The target is an AlpA family phage regulatory protein from the Brucella/Ochrobactrum group. Its binding site spans helices, strands and loops, and combines a hydrophobic patch with several lysines and arginines.

Target sequence: MQSQISTVQQRSLDHIKAPRLLDVNDVKRLTTLGKTTIYQYVKDDKFPKPLRLGANKIRWREDEIVEWLESLPRA

Starting design, a 79-residue minibinder: MEDEENNPEVDDLLYEFIIAPPAYLRRLRRRVRAVGSPRARRLLRRLRRLAKEGSKSDPRYLRRARRIIKRIKRIIDAA

Co-folded model of the target and the binder:
Amino acid sequence: MQSQISTVQQRSLDHIKAPRLLDVNDVKRLTTLGKTTIYQYVKDDKFPKPLRLGANKIRWREDEIVEWLESLPRA
Amino acid sequence: MEDEENNPEVDDLLYEFIIAPPAYLRRLRRRVRAVGSPRARRLLRRLRRLAKEGSKSDPRYLRRARRIIKRIKRIIDAA
């Protein structure tokens, strides 16, 4: 029997599948910014705000980080 | 310093401290008082001094804050 539960789970999530969620270390690697800069930019409304997943747990959407990078001016 | 950077739970707490220090410190104080640990109270005093005296442009600021937060978290979790 093919994994129908796996298949149904995948179909159910395709419509609402969230982008990959990143912690601050992932964001640091993707953007090459330091943690201090990332936190300060969030505080200054210059960077995507993270999602709050629970008490004292935050993550960024990868698609928002990529979109932010694409919106930066060229030097 | 590499081991400290790989602790997402501590990084999450550090975020809260950076974004809203007074609110975070008030919540932390309540938890520290509930635990009743003199060591956690001393660490909280150090963190409060760092928040007032430390320069956010100082690269050591995040490392110092993170280390103190990690130690307090360990004490609270063990209680």

The target's helices contribute V24, N25, K35, T36, Y39, Q40, V42 and K43 to the site, its strands R52, K57, I58 and R59, and its loops P50, A55 and N56. All structures and binding effects here come from computation, not from measurement. Each trial makes its replacements in the binder, working from the best design so far.

Problem 1. Y24, in the binder's second helix, has no lasting contact with the target. What does Y24L do?

Solution. It ranks worse, and the variant cannot be placed reliably on the target. The interface contacts do not explain this, though the tyrosine may support the binder's own fold.

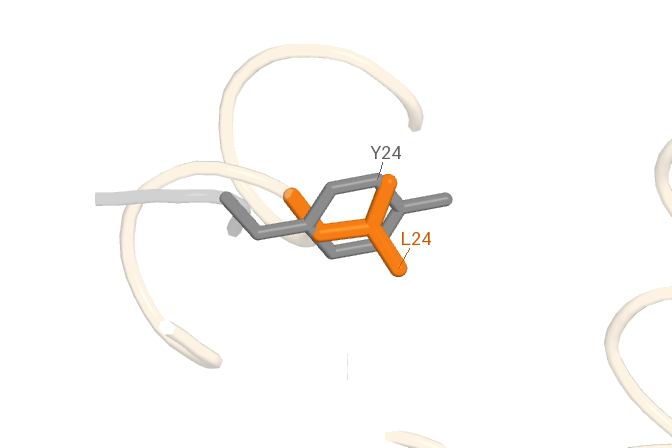
Y24L, with no target residue near enough to draw; close-ups show the old side chain in gray, the new in orange and target residues in blue. Only one of the repeated predictions is pictured each time, with dashes for its possible hydrogen bonds; the description keeps to bonds found in a majority of the models.

Problem 2. In the binder's first helix, D11 rests against target V24, hydrogen-bonds to N25, forms a salt bridge with K35 and makes a backbone hydrogen bond to Y39. Binder L13 touches target N56. How does D11A with L13S fare?

Solution. Predicted binding is greatly reduced, and no dependable binding arrangement emerges. Losing either the aspartate's charge or the leucine's nonpolar surface could be responsible, and this trial cannot separate them.

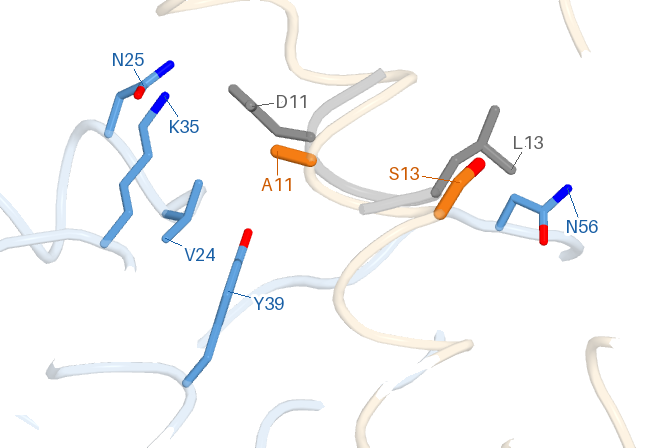
D11A and L13S, with target V24, N25, K35, Y39 and N56.

Problem 3. Binder D12 lies against target N56 and K57 and pairs with R59. L62, in the binder's fourth helix, touches target K35, T36 and Y39. What follows from D12N with L62R?

Solution. The pair ranks far worse and leaves the binder's position uncertain. Removing a negative charge and adding a positive one probably suits this basic surface poorly, although neither replacement is tested alone.

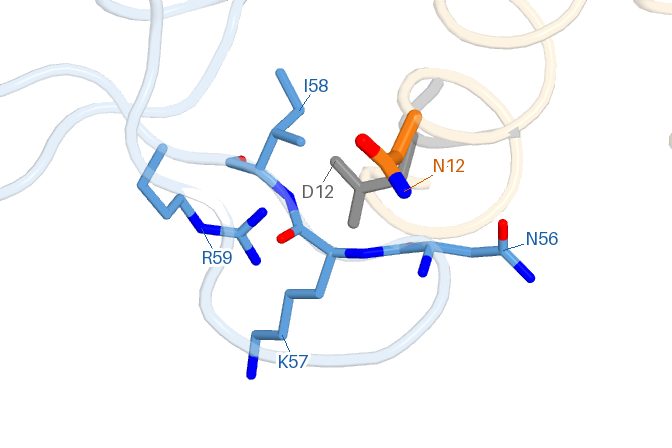
D12N overlaid on the earlier pose, with target N56, K57, I58 and R59.

Problem 4. What happens with D11A alone, which replaces the aspartate beside target V24, N25, K35 and Y39?

Solution. It is predicted to be very harmful, again yielding no credible complex. D11A thus causes a large loss without L13S. The likely reason is that a methyl group can neither pair with the target's lysine nor accept a hydrogen bond.

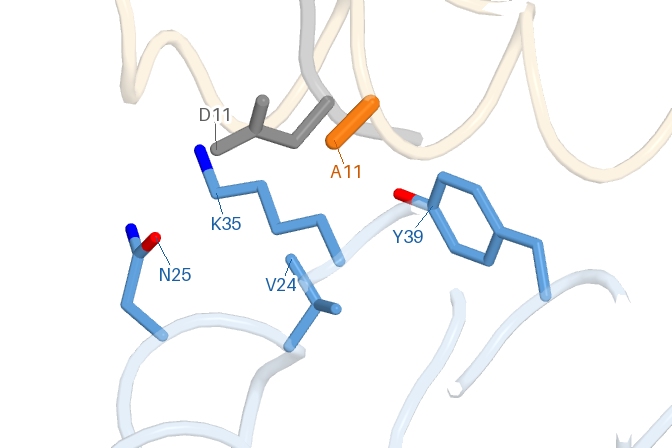
D11A, with target V24, N25, K35 and Y39.

Problem 5. P8, early in the binder's first helix, only grazes target D23 and R59. How does P8K fare together with D11A, which removes the partner of target K35?

Solution. The combination is far inferior by the score, with no settled placement. D11A could account for that, so the lysine's own effect is unknown. The starting design remains the best so far.

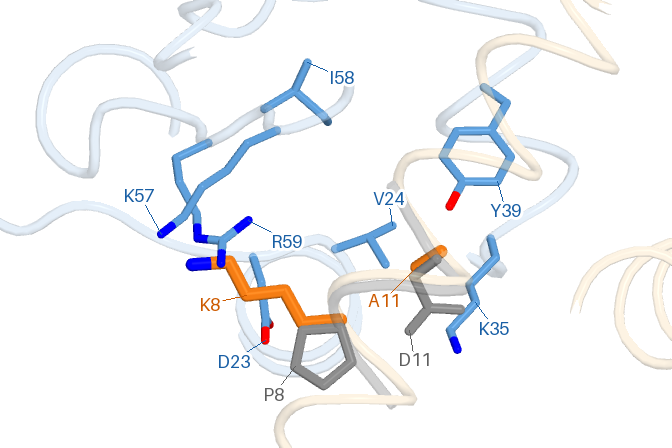
P8K and D11A overlaid on the earlier pose, with target residues including D23, K35, Y39 and R59.

Problem 6. E16, in the binder's first helix, forms a salt bridge with target R52. What does the shorter, neutral side chain of E16N do?

Solution. The modelled interface improves, and E16N is carried forward. N16 hydrogen-bonds to target R52 and to the backbone of target N56. An amide can donate as well as accept hydrogen bonds, which may suit this loop better than a carboxylate does. Elsewhere, binder E5 gains a salt bridge with target K35, binder R27 approaches the like-charged target R52, and binder D12 loses contact with target N56.

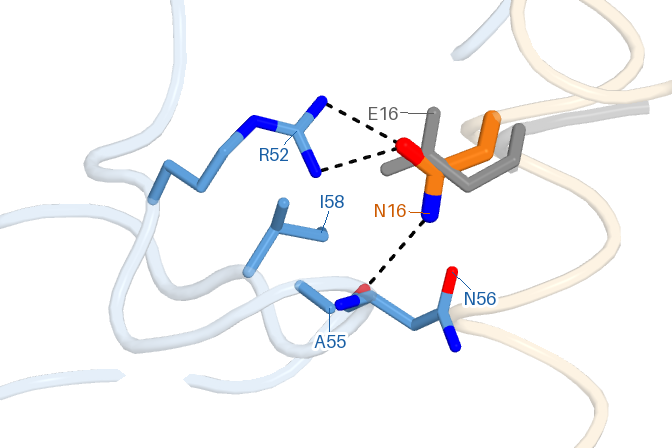
E16N, with target R52, A55, N56 and I58.

Problem 7. I18, in the binder's first helix, leans on target Y39 and makes a backbone hydrogen bond to target K43. What is the effect of I18E?

Solution. Predicted binding is sharply reduced, and the model finds no convincing arrangement. Despite the site's positive charge, this position probably needs a nonpolar side chain against the tyrosine ring, where burying a carboxylate would be costly.

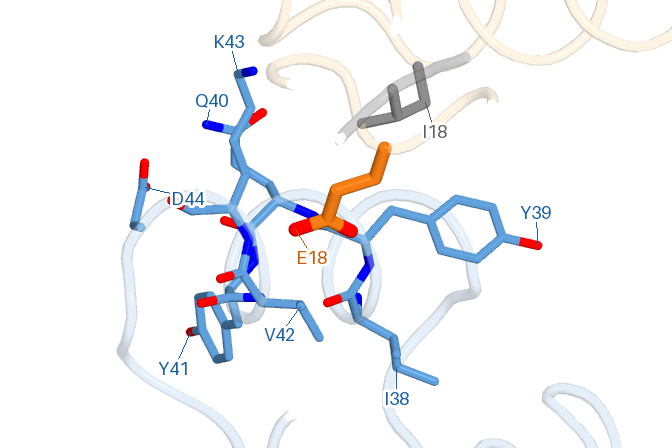
I18E overlaid on the earlier pose, with target residues including Y39, V42 and K43.

Problem 8. Binder N16 hydrogen-bonds to target R52 and the N56 backbone. How does N16D, similar in shape but charged, compare?

Solution. It ranks worse. D16 forms a salt bridge with target R52 but lacks the backbone bond. Binder D12 regains contact with target N56, and binder R27 no longer sits close to R52, yet these shifts do not compensate. Since the size hardly changes, the amide's ability to donate a hydrogen bond appears to matter.

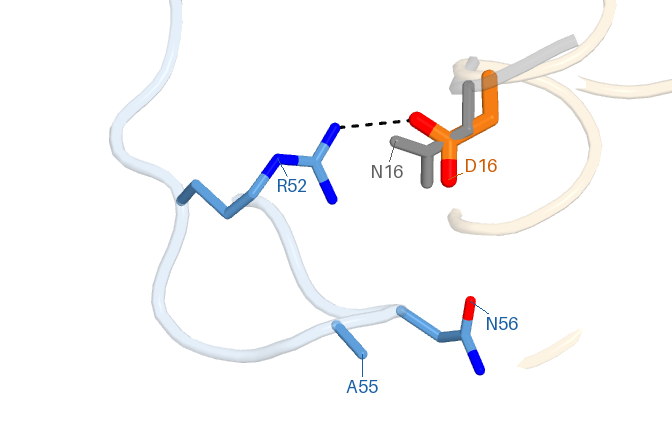
N16D, with target R52, A55 and N56.

Problem 9. In the binder's fourth helix, D58 has no consistent target contact, while L62 now rests on target T36. What do D58R and L62N do together?

Solution. The pair is superior by the score, and both replacements are kept. N62 hydrogen-bonds to target T36, and R58 brushes target T36 and Q40. Binder P59 also settles against T36, while binder E5 loses its salt bridge with target K35. A polar partner plausibly suits the threonine's hydroxyl, but the gain cannot be assigned to either replacement.

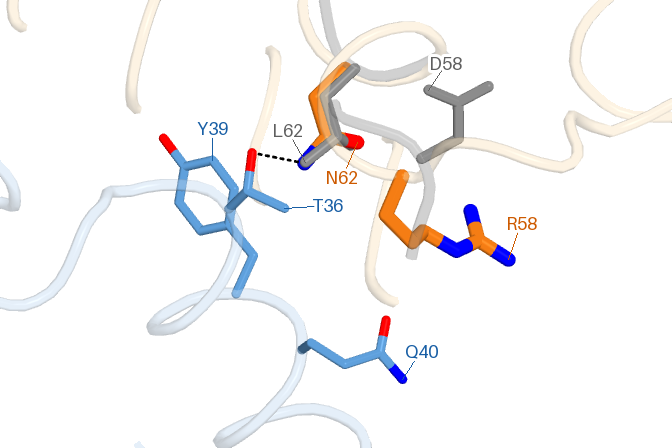
D58R and L62N, with target T36, Y39 and Q40.

Problem 10. N6, in a binder loop, makes only glancing contact with target N25, and binder L13 lies against target N56. How do N6I and L13F fare?

Solution. They rank far worse, with no trustworthy placement. The phenyl ring may crowd the target's loop, or isoleucine may suit a polar setting poorly, but the contacts do not decide the matter.

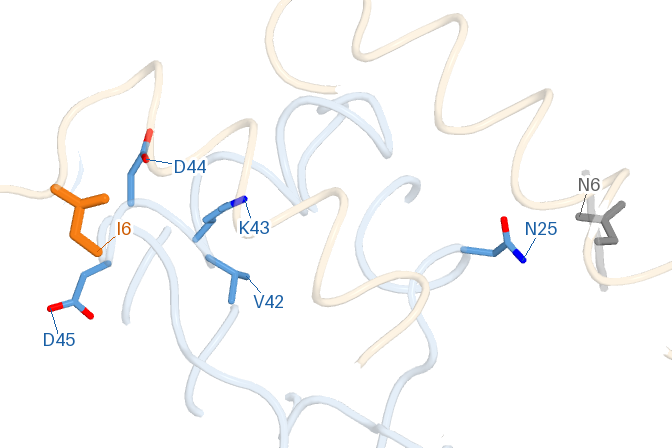
N6I overlaid on the earlier pose, with target N25, V42, K43, D44 and D45.

Problem 11. Y15, in the binder's first helix, sits against target Y39, V42, P50 and I58, while binder L13 touches target N56. What comes of L13R with Y15A?

Solution. Together they are predicted to be very harmful, and the complex is poorly defined. One replacement brings positive charge toward a basic surface and the other removes a large ring. Either might matter, and the pair alone cannot establish which.

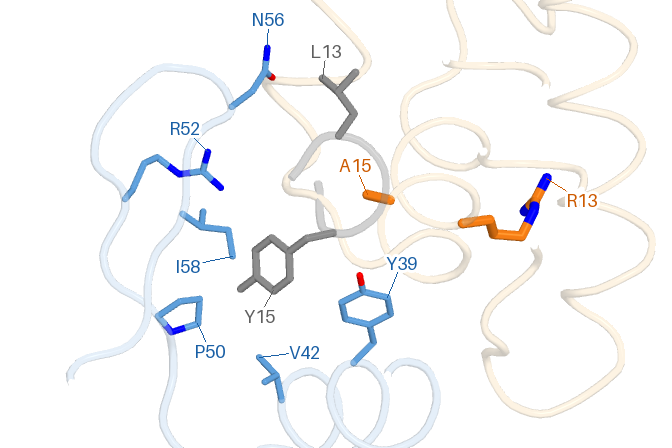
L13R and Y15A overlaid on the earlier pose, with target Y39, V42, P50, R52, N56 and I58.

Problem 12. Y15G removes the entire side chain facing target Y39, V42, P50 and I58. How does it rank?

Solution. It ranks far worse, without a reliable bound position. Glycine offers no side chain to the hydrophobic patch and tends to destabilize helices, so it may loosen the helix that carries most of the interface.

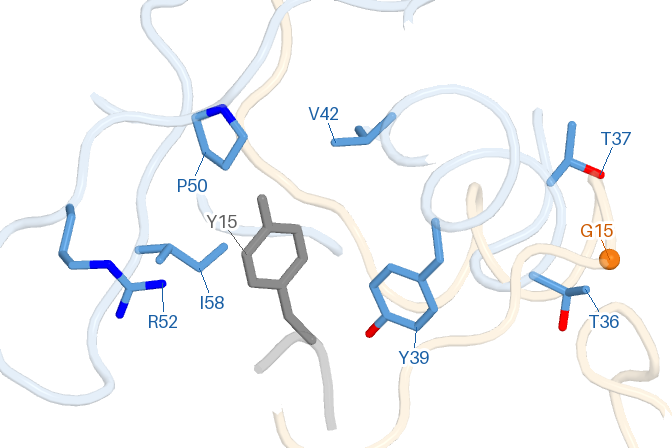
Y15G overlaid on the earlier pose, with target residues including Y39, V42, P50 and I58.

Problem 13. R66, in the binder's fourth helix, lies near another positive charge, target K35. What does R66W do?

Solution. Predicted binding is reduced. The like-charge pairing disappears, but W66 makes no sustained contact with the target. The contacts leave this loss unexplained; perhaps arginine is simply better suited to an exposed helix surface.

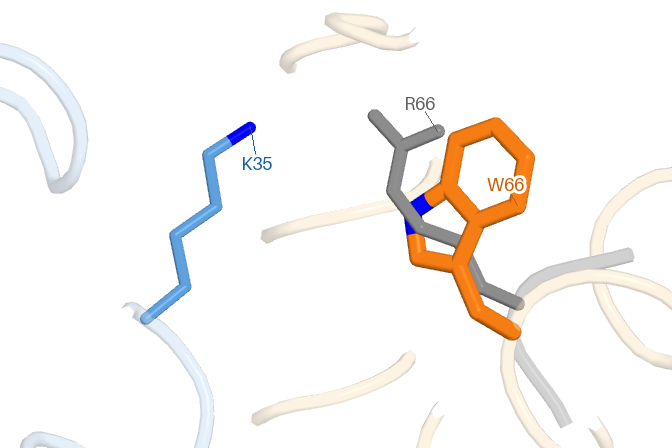
R66W, with target K35.

Problem 14. Binder Y15 still touches target Y39, V42, P50 and I58. What happens with Y15A alone?

Solution. Predicted binding is improved, and Y15A joins the best design so far. A15 keeps contact with target Y39 and I58. Binder D11 gains packing against target K35 and a backbone hydrogen bond to Y39, and binder D12 gains a hydrogen bond to the backbone of target I58. In exchange, binder D11 and N16 lose their hydrogen bonds to target N25 and R52, respectively, and binder I19 leaves target K43.

A small residue that favors helices may let the first helix seat more snugly. The result also points to L13R, alone or in combination, as the trouble in trial 11.

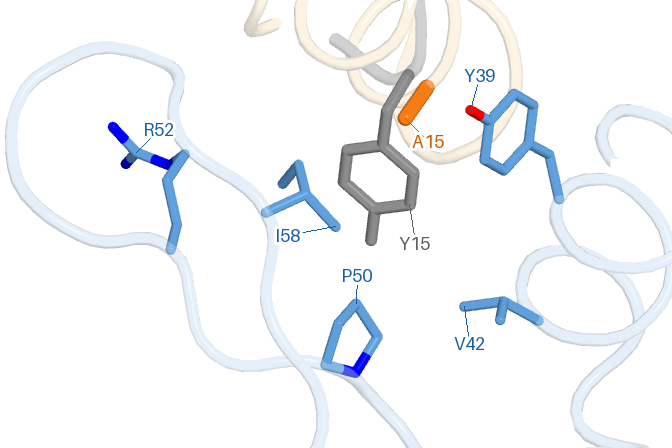
Y15A, with target Y39, V42, P50, R52 and I58.

Problem 15. Binder A15 nestles against target Y39 and I58. What is the effect of adding a hydroxyl through A15S?

Solution. The variant is far inferior by the score and cannot be positioned with confidence. The hydroxyl probably lacks a partner between these largely nonpolar side chains. Serine, like glycine, also supports a helix less well than alanine.

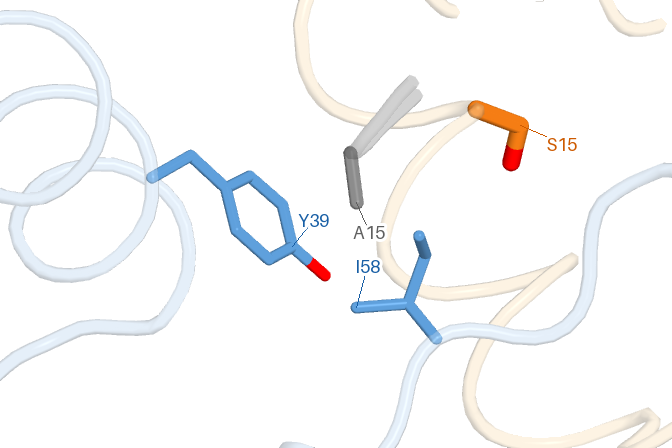
A15S overlaid on the earlier pose, with target Y39 and I58.

Problem 16. L14, in the binder's first helix, touches target Y39. How does L14Y compare?

Solution. The modelled interface deteriorates. Y14 keeps the Y39 contact and adds a hydrogen bond to target T36, but T36 loses both its hydrogen bond with binder N62 and its packing with binder I18. The larger ring seems to displace more than it contributes.

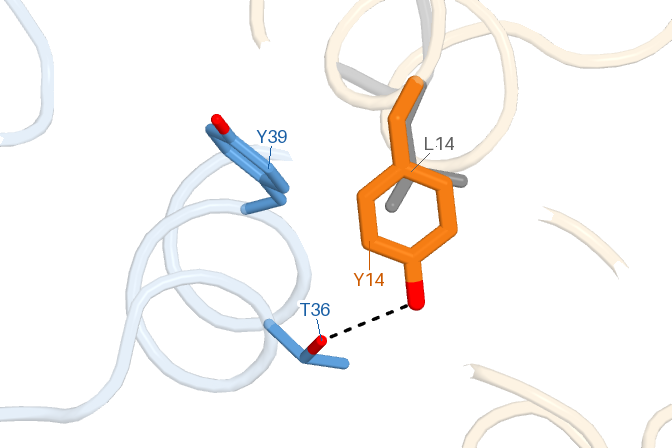
L14Y, with target T36 and Y39.

Problem 17. Binder D12 touches target K57, bonds to the I58 backbone and pairs with R59. R27, in the binder's second helix, now lies against target R52 despite their like charges, and hydrogen-bonds to target N56 and the A55 backbone. What do D12E and R27Y do?

Solution. They rank far worse, and no clear binding mode remains. The longer acid may overshoot its partners, and tyrosine may be unable to reproduce arginine's hydrogen bonds. Their separate effects are unknown.

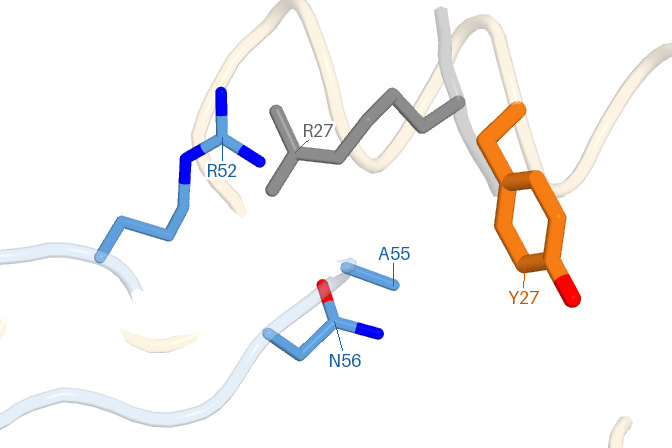
R27Y overlaid on the earlier pose, with target R52, A55 and N56.

Problem 18. Binder D11 fits against target V24 and K35, with a salt bridge to K35 and a backbone hydrogen bond to Y39. What follows when D11E lengthens it by one carbon?

Solution. Predicted binding is greatly reduced. The binder shifts, and E11 only skims target K35 and Y39. Binder I18 and N62 lose their packing against target T36, as does binder I19 against target Y39. The position apparently requires aspartate's short reach as well as its charge.

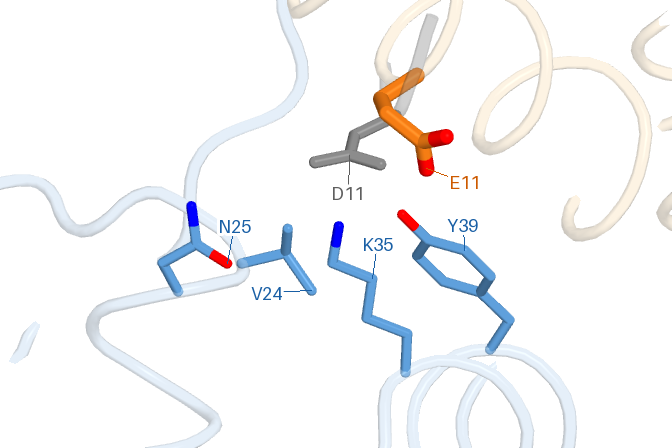
D11E, with target V24, N25, K35 and Y39.

Problem 19. Binder N16 touches target N56 and I58 and hydrogen-bonds to the N56 backbone. How does N16E, restoring the starting residue, fare in this setting?

Solution. It ranks far worse. E16 touches target R52 and I58 and forms a salt bridge with R52, but the backbone bond is gone, and binder R27 loses its hydrogen bonds to target A55 and N56. As with aspartate, the salt bridge seems a poor exchange for hydrogen bonding to the target's loop.

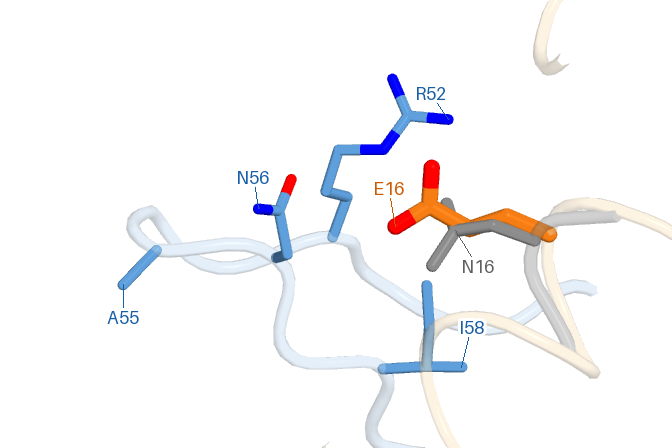
N16E, with target R52, A55, N56 and I58.

The best design overall is that of trial 14, carrying Y15A, E16N, D58R and L62N. It ranks far better than the start, and its interface is predicted with confidence.

Final sequence: MEDEENNPEVDDLLANFIIAPPAYLRRLRRRVRAVGSPRARRLLRRLRRLAKEGSKSRPRYNRRARRIIKRIKRIIDAA

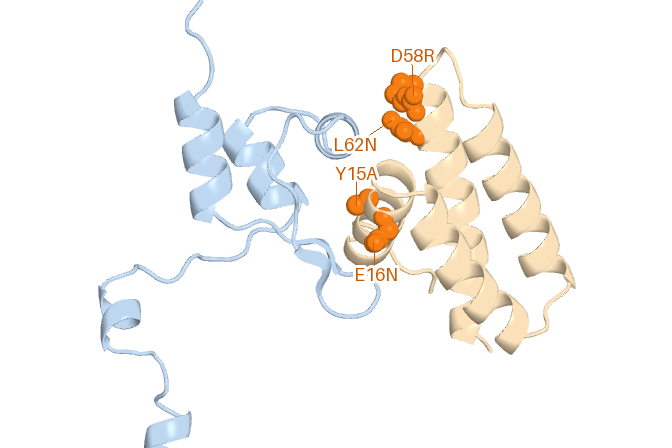
The whole final complex, with the target pale blue, the binder pale orange and side chains that differ from the start as orange spheres.

The predictions favor a binder whose first helix carries the interface. Short acids at binder positions 11 and 12 pair with target K35 and R59, with the clearest evidence for aspartate at 11. Nonpolar binder residues L14, A15, I18 and I19 gather around target Y39, and at position 15 alanine is preferred to tyrosine and strongly preferred to glycine or serine. The target's loop at A55 and N56 is met by the binder's L13, R27 and a neutral amide at 16. Near target T36, binder N62 and R58 are favored as a pair.

The same predictions argue against removing or lengthening the acid at binder position 11, placing an acid at 16 or 18, or putting tyrosine at 14. They also favor keeping binder Y24 and R66 over the replacements tried. Above all, they disfavor adding a salt bridge or hydrogen bond at the expense of the contacts around it.